The target is the C-terminal Fig4-binding domain of a eukaryotic vacuolar protein 14. Its binding site is a largely helical surface, where leucines and valines lie among polar and charged side chains.

Target sequence: MTAPELLELRKKLKNLDSKENLQLFTTLYKSWCHNPVSTFTLCLLTQSYEHASNLLQIFGMELEITVNFLVQVDKLVQLLESPVFTYLRLQLLEPEKHPFLLKFLYGVLMLLPQSSAFATLRNRLNSVSGFNNNFSGNNLLTNVGKDEKSKRKVEIVKWSELANHFSNIQALHDSSRREGI

Starting minibinder, 75 residues: GLSEKELFKELIKIFKKYNKEIESSDGDYSFFSSEQFEELLENIKSLLSKASDDNSPFKELLELLFYVFYEINHL

The predicted pose of the binder on its target:
């Protein structure tokens, strides 16, 4: 699969203007919500970076980090270095245009233990750190939910309802794990 | 082979079925058992075999989704 073919596929997932495209995204999202890392990955494939960052914060604040979660994050870090995410790595060369992508990736870095996955992600992020004031929080116009790039998806996709669904599903699985302790 | 619209409808059916099965599951800490995961993968593979051979963008999308979902979940 070439980079132009990957871009067309991502546009189809990102282009949720029609009822059928919205139904596809919503159905996949609700299925993948049972695995939080799969849900993060779906958001990255659709370039829904603000939503991915929000879900990561919800997960980190409300739920226990398991060994299985960390293994799956390691798998995601490997995928980020694969041809699937070449477009994403190119976007990191323009960090001021993609503040929520950086916020998500630094959030993932903070969750990882010292490992080859941590080192891989850290090295990737260090290569762009000189261009990114967003991590410091000094420029609110580029760092916070004022990113107009996601505006068209907000009008069609009900992001708050999807985030609530993610939280409810993950809380159910968390409760099941605690009962098995 | 199946048209893009038919593939879309069948894909929706596959995932709705597994959403229902997962939500009725009790006590499983991974959201797919190995049996449910393998059945899902076989259903997607069967659907892909029914797709036309024209290398449509939707077929490539399904292959991408299968690959990514497998890589995250196969452990």
């Amino acid at each position: 699969m070439t980079a132009p073919e990957l871009l067309e596929l991502r546009k189809k997932l990102k282009n949720l203007d029609s009822k059928e495209n919205l139904q596809l995204f919503t159905t996949l999202y609700k299925s993948w919500c049972h695995n939080p890392v799969s849900t993060f990955t779906l958001c990255l494939l659709t370039q829904s970076y603000e939503h991915a960052s929000n879900l990561l914060q919800i997960f980190g604040m409300e739920l226990e980090i398991t060994v299985n979660f960390l293994v799956q994050v390691d798998k995601l870090v490997q995928l980020l270095e694969s041809p699937v995410f070449t477009y994403l790595r190119l976007q990191l060369l323009e960090p001021e245009k993609h503040p929520f992508l950086l916020k998500f990736l630094y959030g993932v870095l903070m969750l990882l233990p010292q490992s080859s996955a941590f080192a891989t992600l850290r090295n990737r992020l260090n290569s762009v750190s000189g261009f990114n004031n967003n991590f410091s929080g000094n420029n609110l116009l580029t760092n916070v939910g004022k990113d107009e790039k996601s505006k068209r998806k907000v009008e069609i996709v009900k992001w708050s309802e999807l985030a609530n669904h993610f939280s409810n599903i993950q809380a159910l699985h968390d409760s099941s794990r605690r009962e098995g302790i | 082979g199946l048209s893009e619209k038919e593939l879309f409808k069948e894909l929706i059916k596959i995932f709705k079925k597994y959403n229902k099965e997962i939500e009725s599951s009790d006590g499983d800490y991974s959201f797919f058992s190995s049996e449910q995961f393998e059945e899902l993968l076989e259903n997607i593979k069967s659907l892909l075999s029914k797709a036309s051979d024209d290398n449509s963008p939707f077929k490539e999308l399904l292959e991408l989704l299968f690959y990514v979902f497998y890589e995250i979940n196969h452990l």

None of these binders was made or tested; all structures and outcomes were computed.

## Trial 1: positions 29 and 74

This trial changed binder tyrosine 29 to isoleucine and histidine 74 to glutamine. Both sat in loops, Tyr29 resting against target Ser176 and His74 grazing target Lys75. Following these mutations, the binder was predicted to bind about as strongly as before, and neither was kept. Ile29 brushed target His173, while Gln74 made a backbone hydrogen bond to Lys75, which seemed to bring no net benefit.

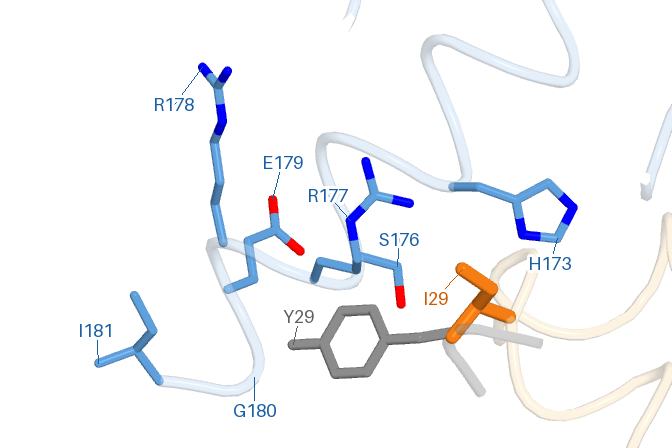
Tyrosine 29 to isoleucine near target His173 and Ser176, with the old side chain gray, the new one orange and target residues blue. Each close-up shows one of several predicted models, with close polar atoms joined by dashes; the description keeps to bonds found in a majority of the models.

## Trial 2: position 15

Binder phenylalanine 15 to leucine replaced a helix 1 ring that lay against target Thr27, Leu28 and Ser31. Relative to the baseline, it raised predicted affinity and was carried forward. Leu15 kept all these partners and added a backbone hydrogen bond to Ser31, while binder Lys5 gained a salt bridge with target Glu20. The smaller hydrophobic side chain may have let the helix settle more comfortably.

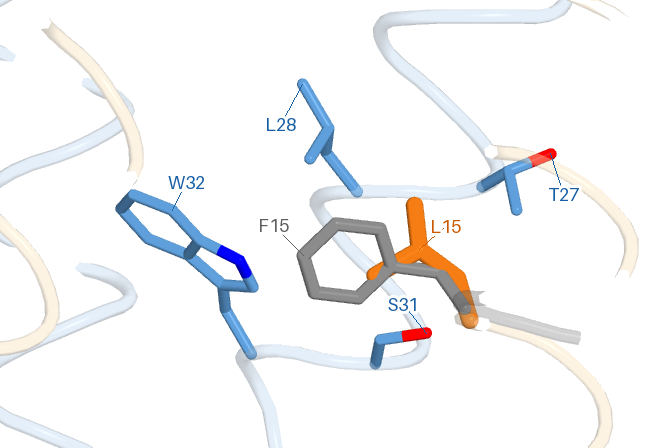
Phenylalanine 15 to leucine beside target Thr27, Leu28, Ser31 and Trp32.

## Trial 3: positions 60 and 73

Binder glutamate 60 to glycine and asparagine 73 to serine both altered helix 3. Glu60 had leaned on target Leu9, and Asn73 had hydrogen-bonded to target Ser38 and Gln72. In the model, the pair seemed neutral for binding, so the baseline stayed. Gly60 only grazed target Met1, but Ser73 retained the Ser38 bond, suggesting that a small hydroxyl could fill part of the amide's role.

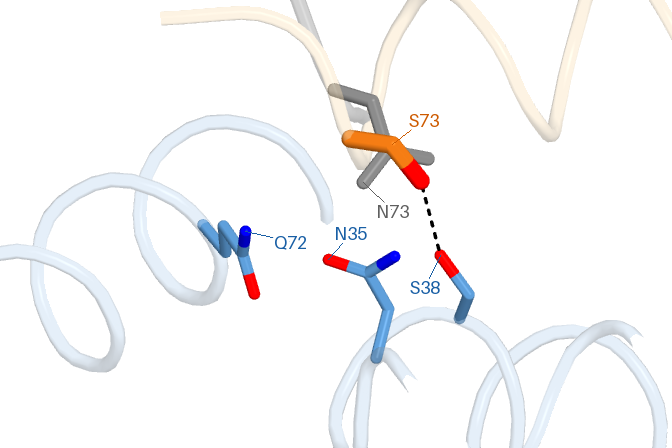
Asparagine 73 to serine with target Asn35, Ser38 and Gln72.

## Trial 4: position 29

Binder tyrosine 29 to alanine removed a loop ring that now rested on target His173. The mutation was classed as neutral for predicted affinity and was not kept. Ala29 made only glancing contact with target His173 and Ser176. Together with trial 1, this suggested that the ring contributed little.

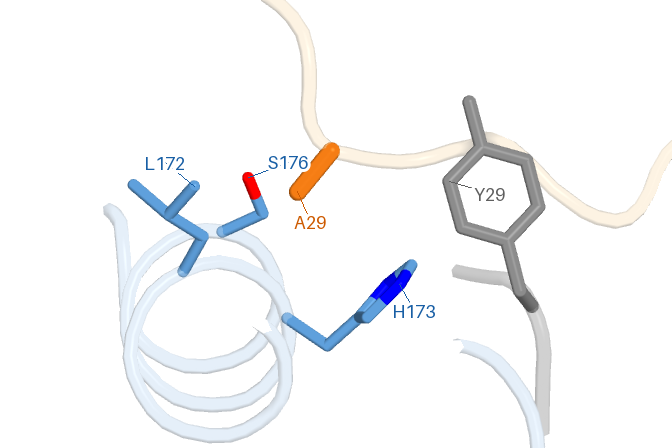
Tyrosine 29 to alanine near target Leu172, His173 and Ser176, with the old binder laid onto the new pose.

## Trial 5: positions 23 and 64

Binder glutamate 23 to tyrosine was paired with leucine 64 to methionine. Glu23, in helix 1, had no consistent target partner; Leu64, in helix 3, touched target Leu6 and Val84. The modelled interface was likely about as good as that of the baseline, which remained in place. Tyr23 skimmed target His165 and Met64 shifted to target Leu45, perhaps trading one hydrophobic contact for another.

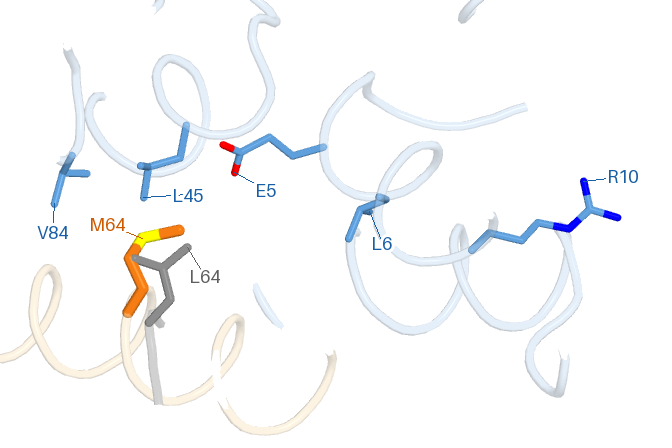
Leucine 64 to methionine among target Glu5, Leu6, Arg10, Leu45 and Val84.

## Trial 6: position 60

Binder glutamate 60 to histidine replaced the acidic side chain lying against target Leu9. Taken on its own, it appeared neutral for predicted binding and was left out. His60 also lay against Leu9, so this contact probably did not depend on a negative charge.

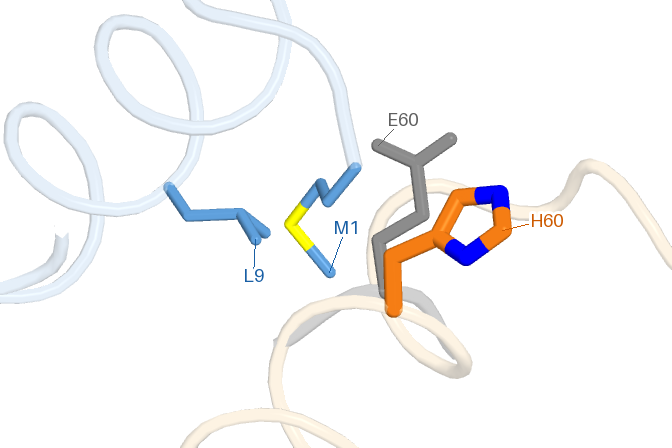
Glutamate 60 to histidine near target Met1 and Leu9.

## Trial 7: positions 27 and 31

Binder glycine 27 to tyrosine and phenylalanine 31 to tryptophan enlarged two loop residues. Gly27 had no regular target contact, while Phe31 touched target Asn68. With both mutations, the binder was predicted to bind more strongly and became the baseline. Neither new ring touched the target consistently, although binder Phe58 now reached target Leu24. The rings may have steadied the loop, but their contacts did not explain the gain, and neither could be credited alone.

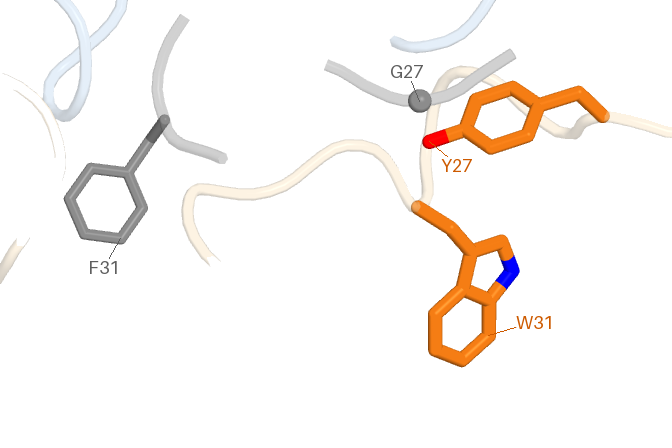
Glycine 27 to tyrosine and phenylalanine 31 to tryptophan, with the old binder laid onto the new pose and no target residue near enough to draw.

## Trial 8: position 11

Binder leucine 11 to lysine changed a helix 1 residue that nestled against target Leu24. It lowered predicted affinity sharply from the baseline and was rejected. The model could not place the variant reliably, so its contacts were unknown. Burying a charge between hydrophobic surfaces is costly, and lysine may have disrupted the interface or the binder's own core.

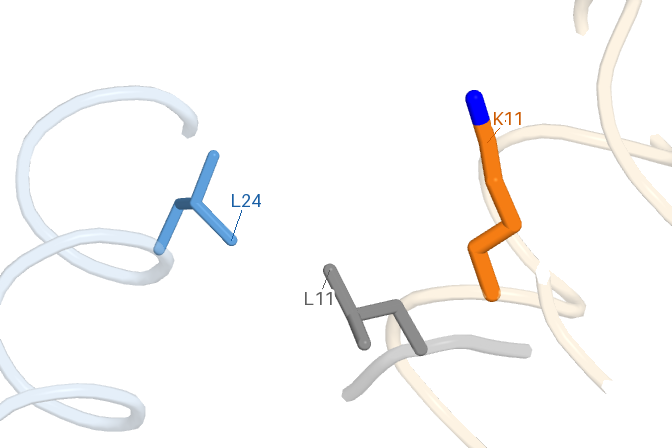
Leucine 11 to lysine beside target Leu24, with the variant laid onto the earlier design's pose.

## Trial 9: position 72

Binder isoleucine 72 to leucine reshaped a helix 3 side chain surrounded by target Val37, Gln72, Lys75, Leu76 and Leu79. It seemed to leave predicted binding about the same and was not adopted. Leu72 exchanged Val37 and Gln72 for target Ser38 and Thr41 while holding the rest. The pocket apparently accepted either branching pattern.

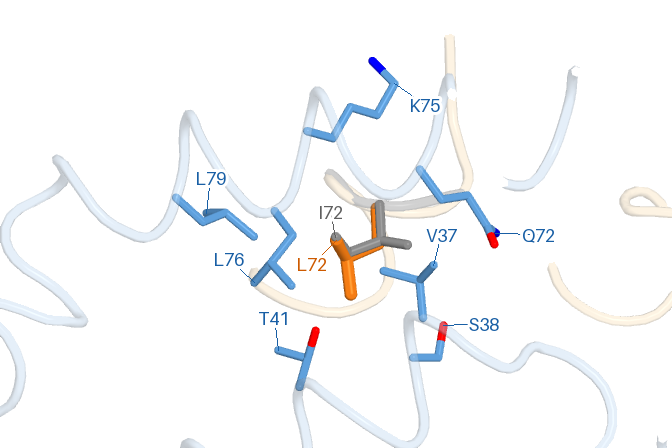
Isoleucine 72 to leucine among target Val37, Ser38, Thr41, Gln72, Lys75, Leu76 and Leu79.

## Trial 10: position 64

Binder leucine 64 to methionine was tried alone, with Leu64 now contacting target Met1, Leu6 and Val84. It was classed as affinity-neutral in the prediction, and leucine stayed. Met64 merely brushed Val84, suggesting that close packing here was dispensable.

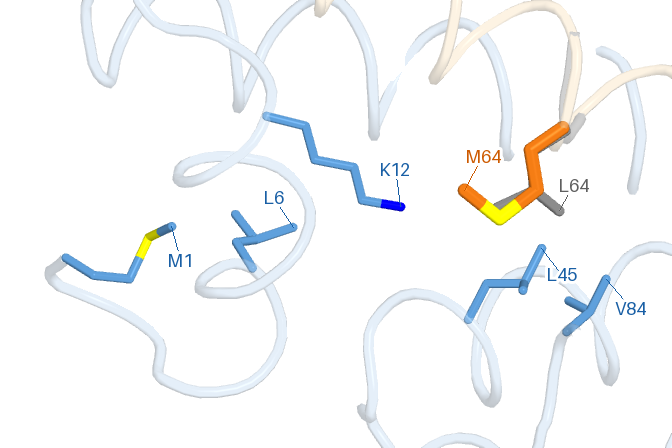
Leucine 64 to methionine near target Met1, Leu6, Lys12, Leu45 and Val84.

## Trial 11: position 57

Binder proline 57 to glutamate changed an early helix 3 residue that sat against target Lys12. The modelled interface was likely better than the baseline's, and the mutation was carried forward. Glu57 itself only grazed target Leu9. Instead, binder Glu4 formed a salt bridge with Lys12 and binder Asn19 hydrogen-bonded to target His34, while the bridge from binder Lys5 to target Glu20 disappeared. The benefit was probably indirect, perhaps from a small repositioning of the helices.

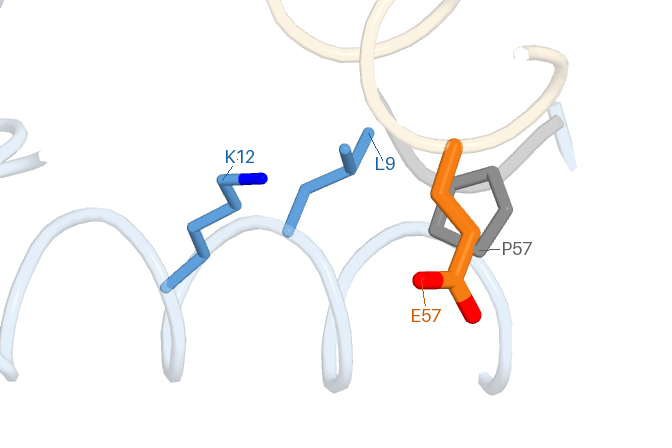
Proline 57 to glutamate near target Leu9 and Lys12.

## Trial 12: position 28

Binder aspartate 28 to glycine removed a loop side chain that just reached target Ser176. By itself, it appeared to disfavor binding in the model and was discarded. Gly28 had no lasting target contact, and the bonds to target Lys12 and His34 gained in trial 11 were lost. Since Asp28 had made so little contact, the cost may have come from a more flexible loop.

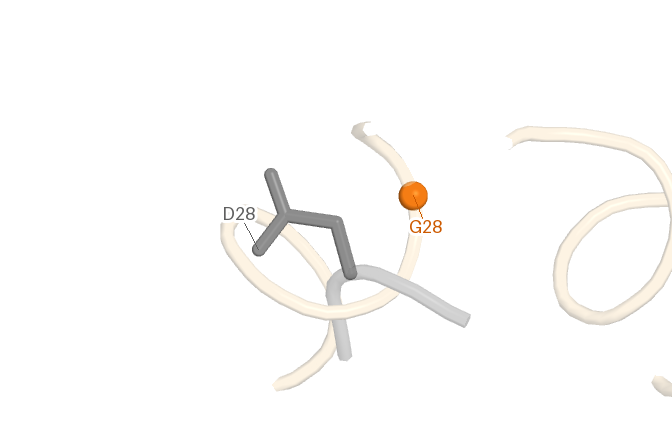
Aspartate 28 to glycine, with the old binder laid onto the new pose and no target residue near enough to draw.

## Trial 13: position 72

Binder isoleucine 72 to leucine was applied to the newer baseline, where Ile72 touched target Val37, Ser38, Gln72, Lys75, Leu76 and Leu79. Afterward, the binder was expected to bind about as strongly as before, and isoleucine stayed. Leu72 swapped only Gln72 for target Thr41, which binder Val68 no longer touched. Again, equal hydrophobic bulk seemed sufficient.

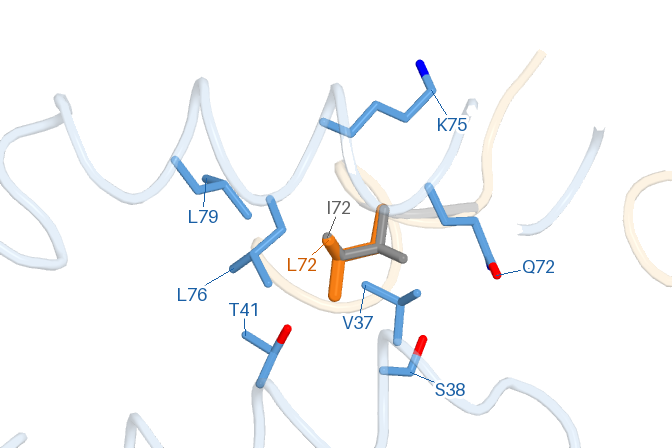
Isoleucine 72 to leucine with target Val37, Ser38, Thr41, Gln72, Lys75, Leu76 and Leu79.

## Trial 14: positions 65 and 69

Binder leucine 65 to isoleucine and phenylalanine 69 to histidine altered successive turns of helix 3. Both old residues touched target Trp32, with Leu65 also reaching target Leu13 and Phe69 target Ser38. Against the baseline, the pair lowered predicted affinity and was dropped. Ile65 kept Leu13 but left Trp32 for target Leu28. His69 stayed against Trp32 and hydrogen-bonded to it and Ser38. Either altered packing or a partly buried polar ring could have been responsible.

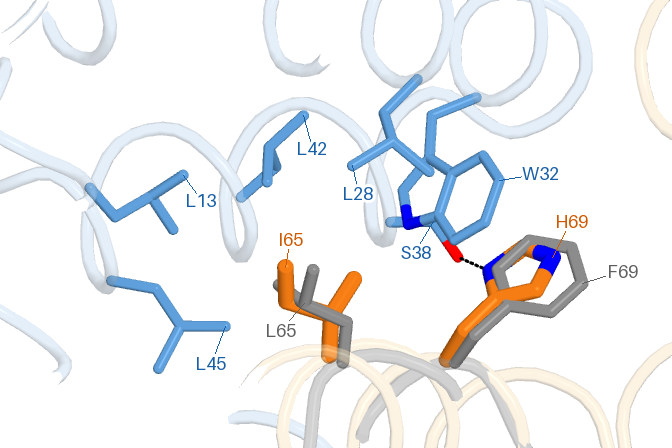
Leucine 65 to isoleucine and phenylalanine 69 to histidine among target Leu13, Leu28, Trp32, Ser38, Leu42 and Leu45.

## Trial 15: positions 18 and 62

Binder tyrosine 18 to histidine was combined with leucine 62 to glutamate. Tyr18, in helix 1, lay on target Ser31, and Leu62, in helix 3, grazed target Leu24. The pair seemed to hurt predicted binding badly and was rejected. His18 retained only a light touch on Ser31, and Glu62 had no consistent target partner. Glutamate may have disturbed hydrophobic packing within the binder, or histidine may have covered too little surface; the trial could not separate them.

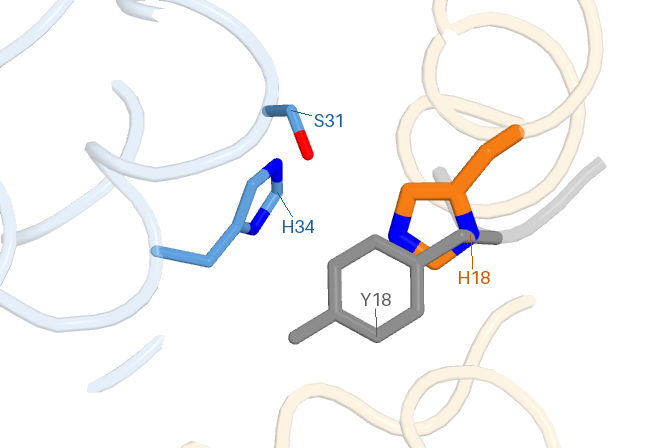
Tyrosine 18 to histidine beside target Ser31 and His34.

## Trial 16: position 69

Binder phenylalanine 69 to histidine was tried alone, replacing the ring against target Trp32 and Ser38. Its predicted effect on affinity was classed as neutral, and it was not retained. His69 preserved the Trp32 packing and hydrogen-bonded to Ser38, plausibly offsetting the cost of its polarity. The loss in trial 14 therefore probably came from Ile65, alone or in combination with His69.

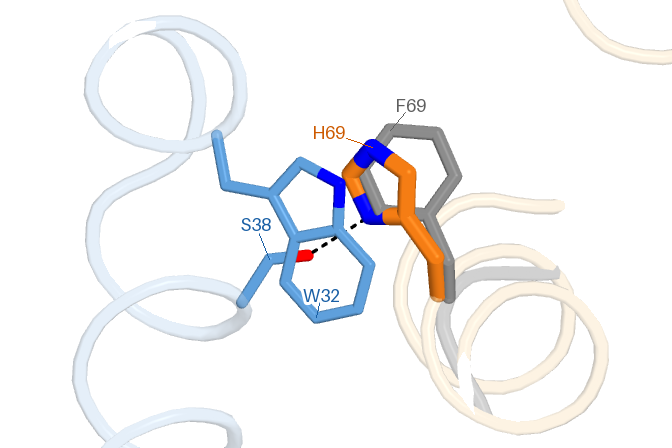
Phenylalanine 69 to histidine beside target Trp32 and Ser38.

## Trial 17: position 8

Binder phenylalanine 8 to arginine replaced a helix 1 ring resting on target Gln23 and Leu24. The modelled interface likely matched the baseline's, so phenylalanine stayed. Arg8 hydrogen-bonded to target Asn21 and the backbone of target Glu20. These bonds may have compensated for the lost packing.

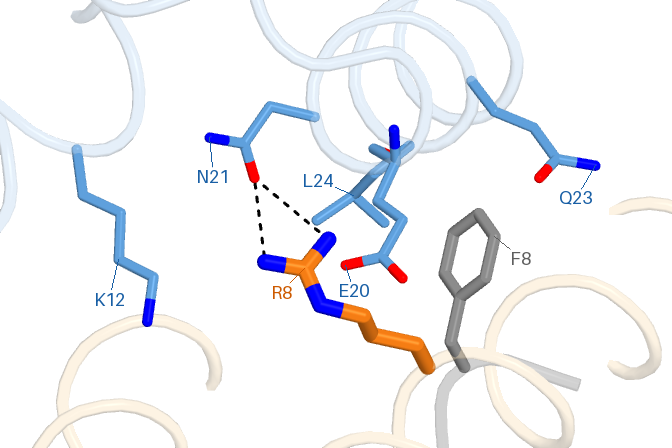
Phenylalanine 8 to arginine near target Lys12, Glu20, Asn21, Gln23 and Leu24.

## The final design

The best design came from trial 11 and carried phenylalanine 15 to leucine, glycine 27 to tyrosine, phenylalanine 31 to tryptophan and proline 57 to glutamate. It was predicted to bind far better than the start, with a confidently modelled interface. In this model, binder Tyr27 did reach the target, lying against His34, Leu172 and His173.

Final sequence: GLSEKELFKELIKILKKYNKEIESSDYDYSWFSSEQFEELLENIKSLLSKASDDNSEFKELLELLFYVFYEINHL

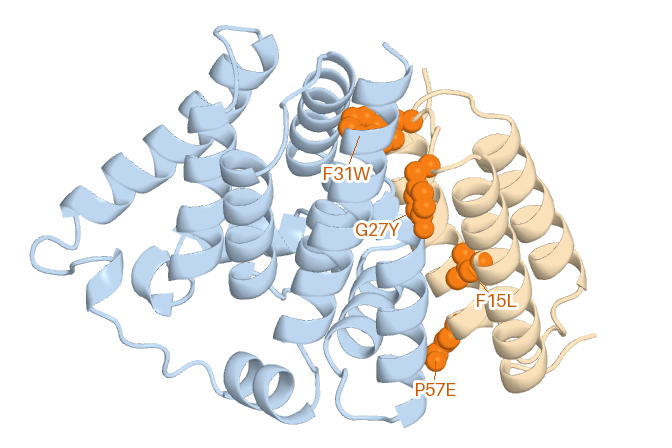
The final complex, with the target pale blue, the binder pale orange and side chains that differ from the start as orange spheres.

## What the target wants

The predictions favored two binder helices presenting hydrophobic faces. On helix 1, they preferred leucine to lysine at 11, near target Leu24, and leucine to phenylalanine at 15, against target Thr27 and Ser31. On helix 3, binder Leu61 and Leu65 covered target Leu9, Leu13 and Trp32, while binder Val68 met target Thr41 and Leu45. Binder position 69 accepted phenylalanine or histidine against target Trp32, and position 72 took isoleucine or leucine beside target Leu76 and Leu79.

Around this core, binder Glu4, Asn19 and Asn73 supplied polar partners for target Lys12, His34 and Ser38, respectively. The predictions also favored binder Glu57 and the Tyr27 and Trp31 pair, while tolerating the substitutions tried at binder positions 8, 29, 60 and 64. They argued against lysine at 11, glycine at 28, Ile65 together with His69, and especially His18 together with Glu62.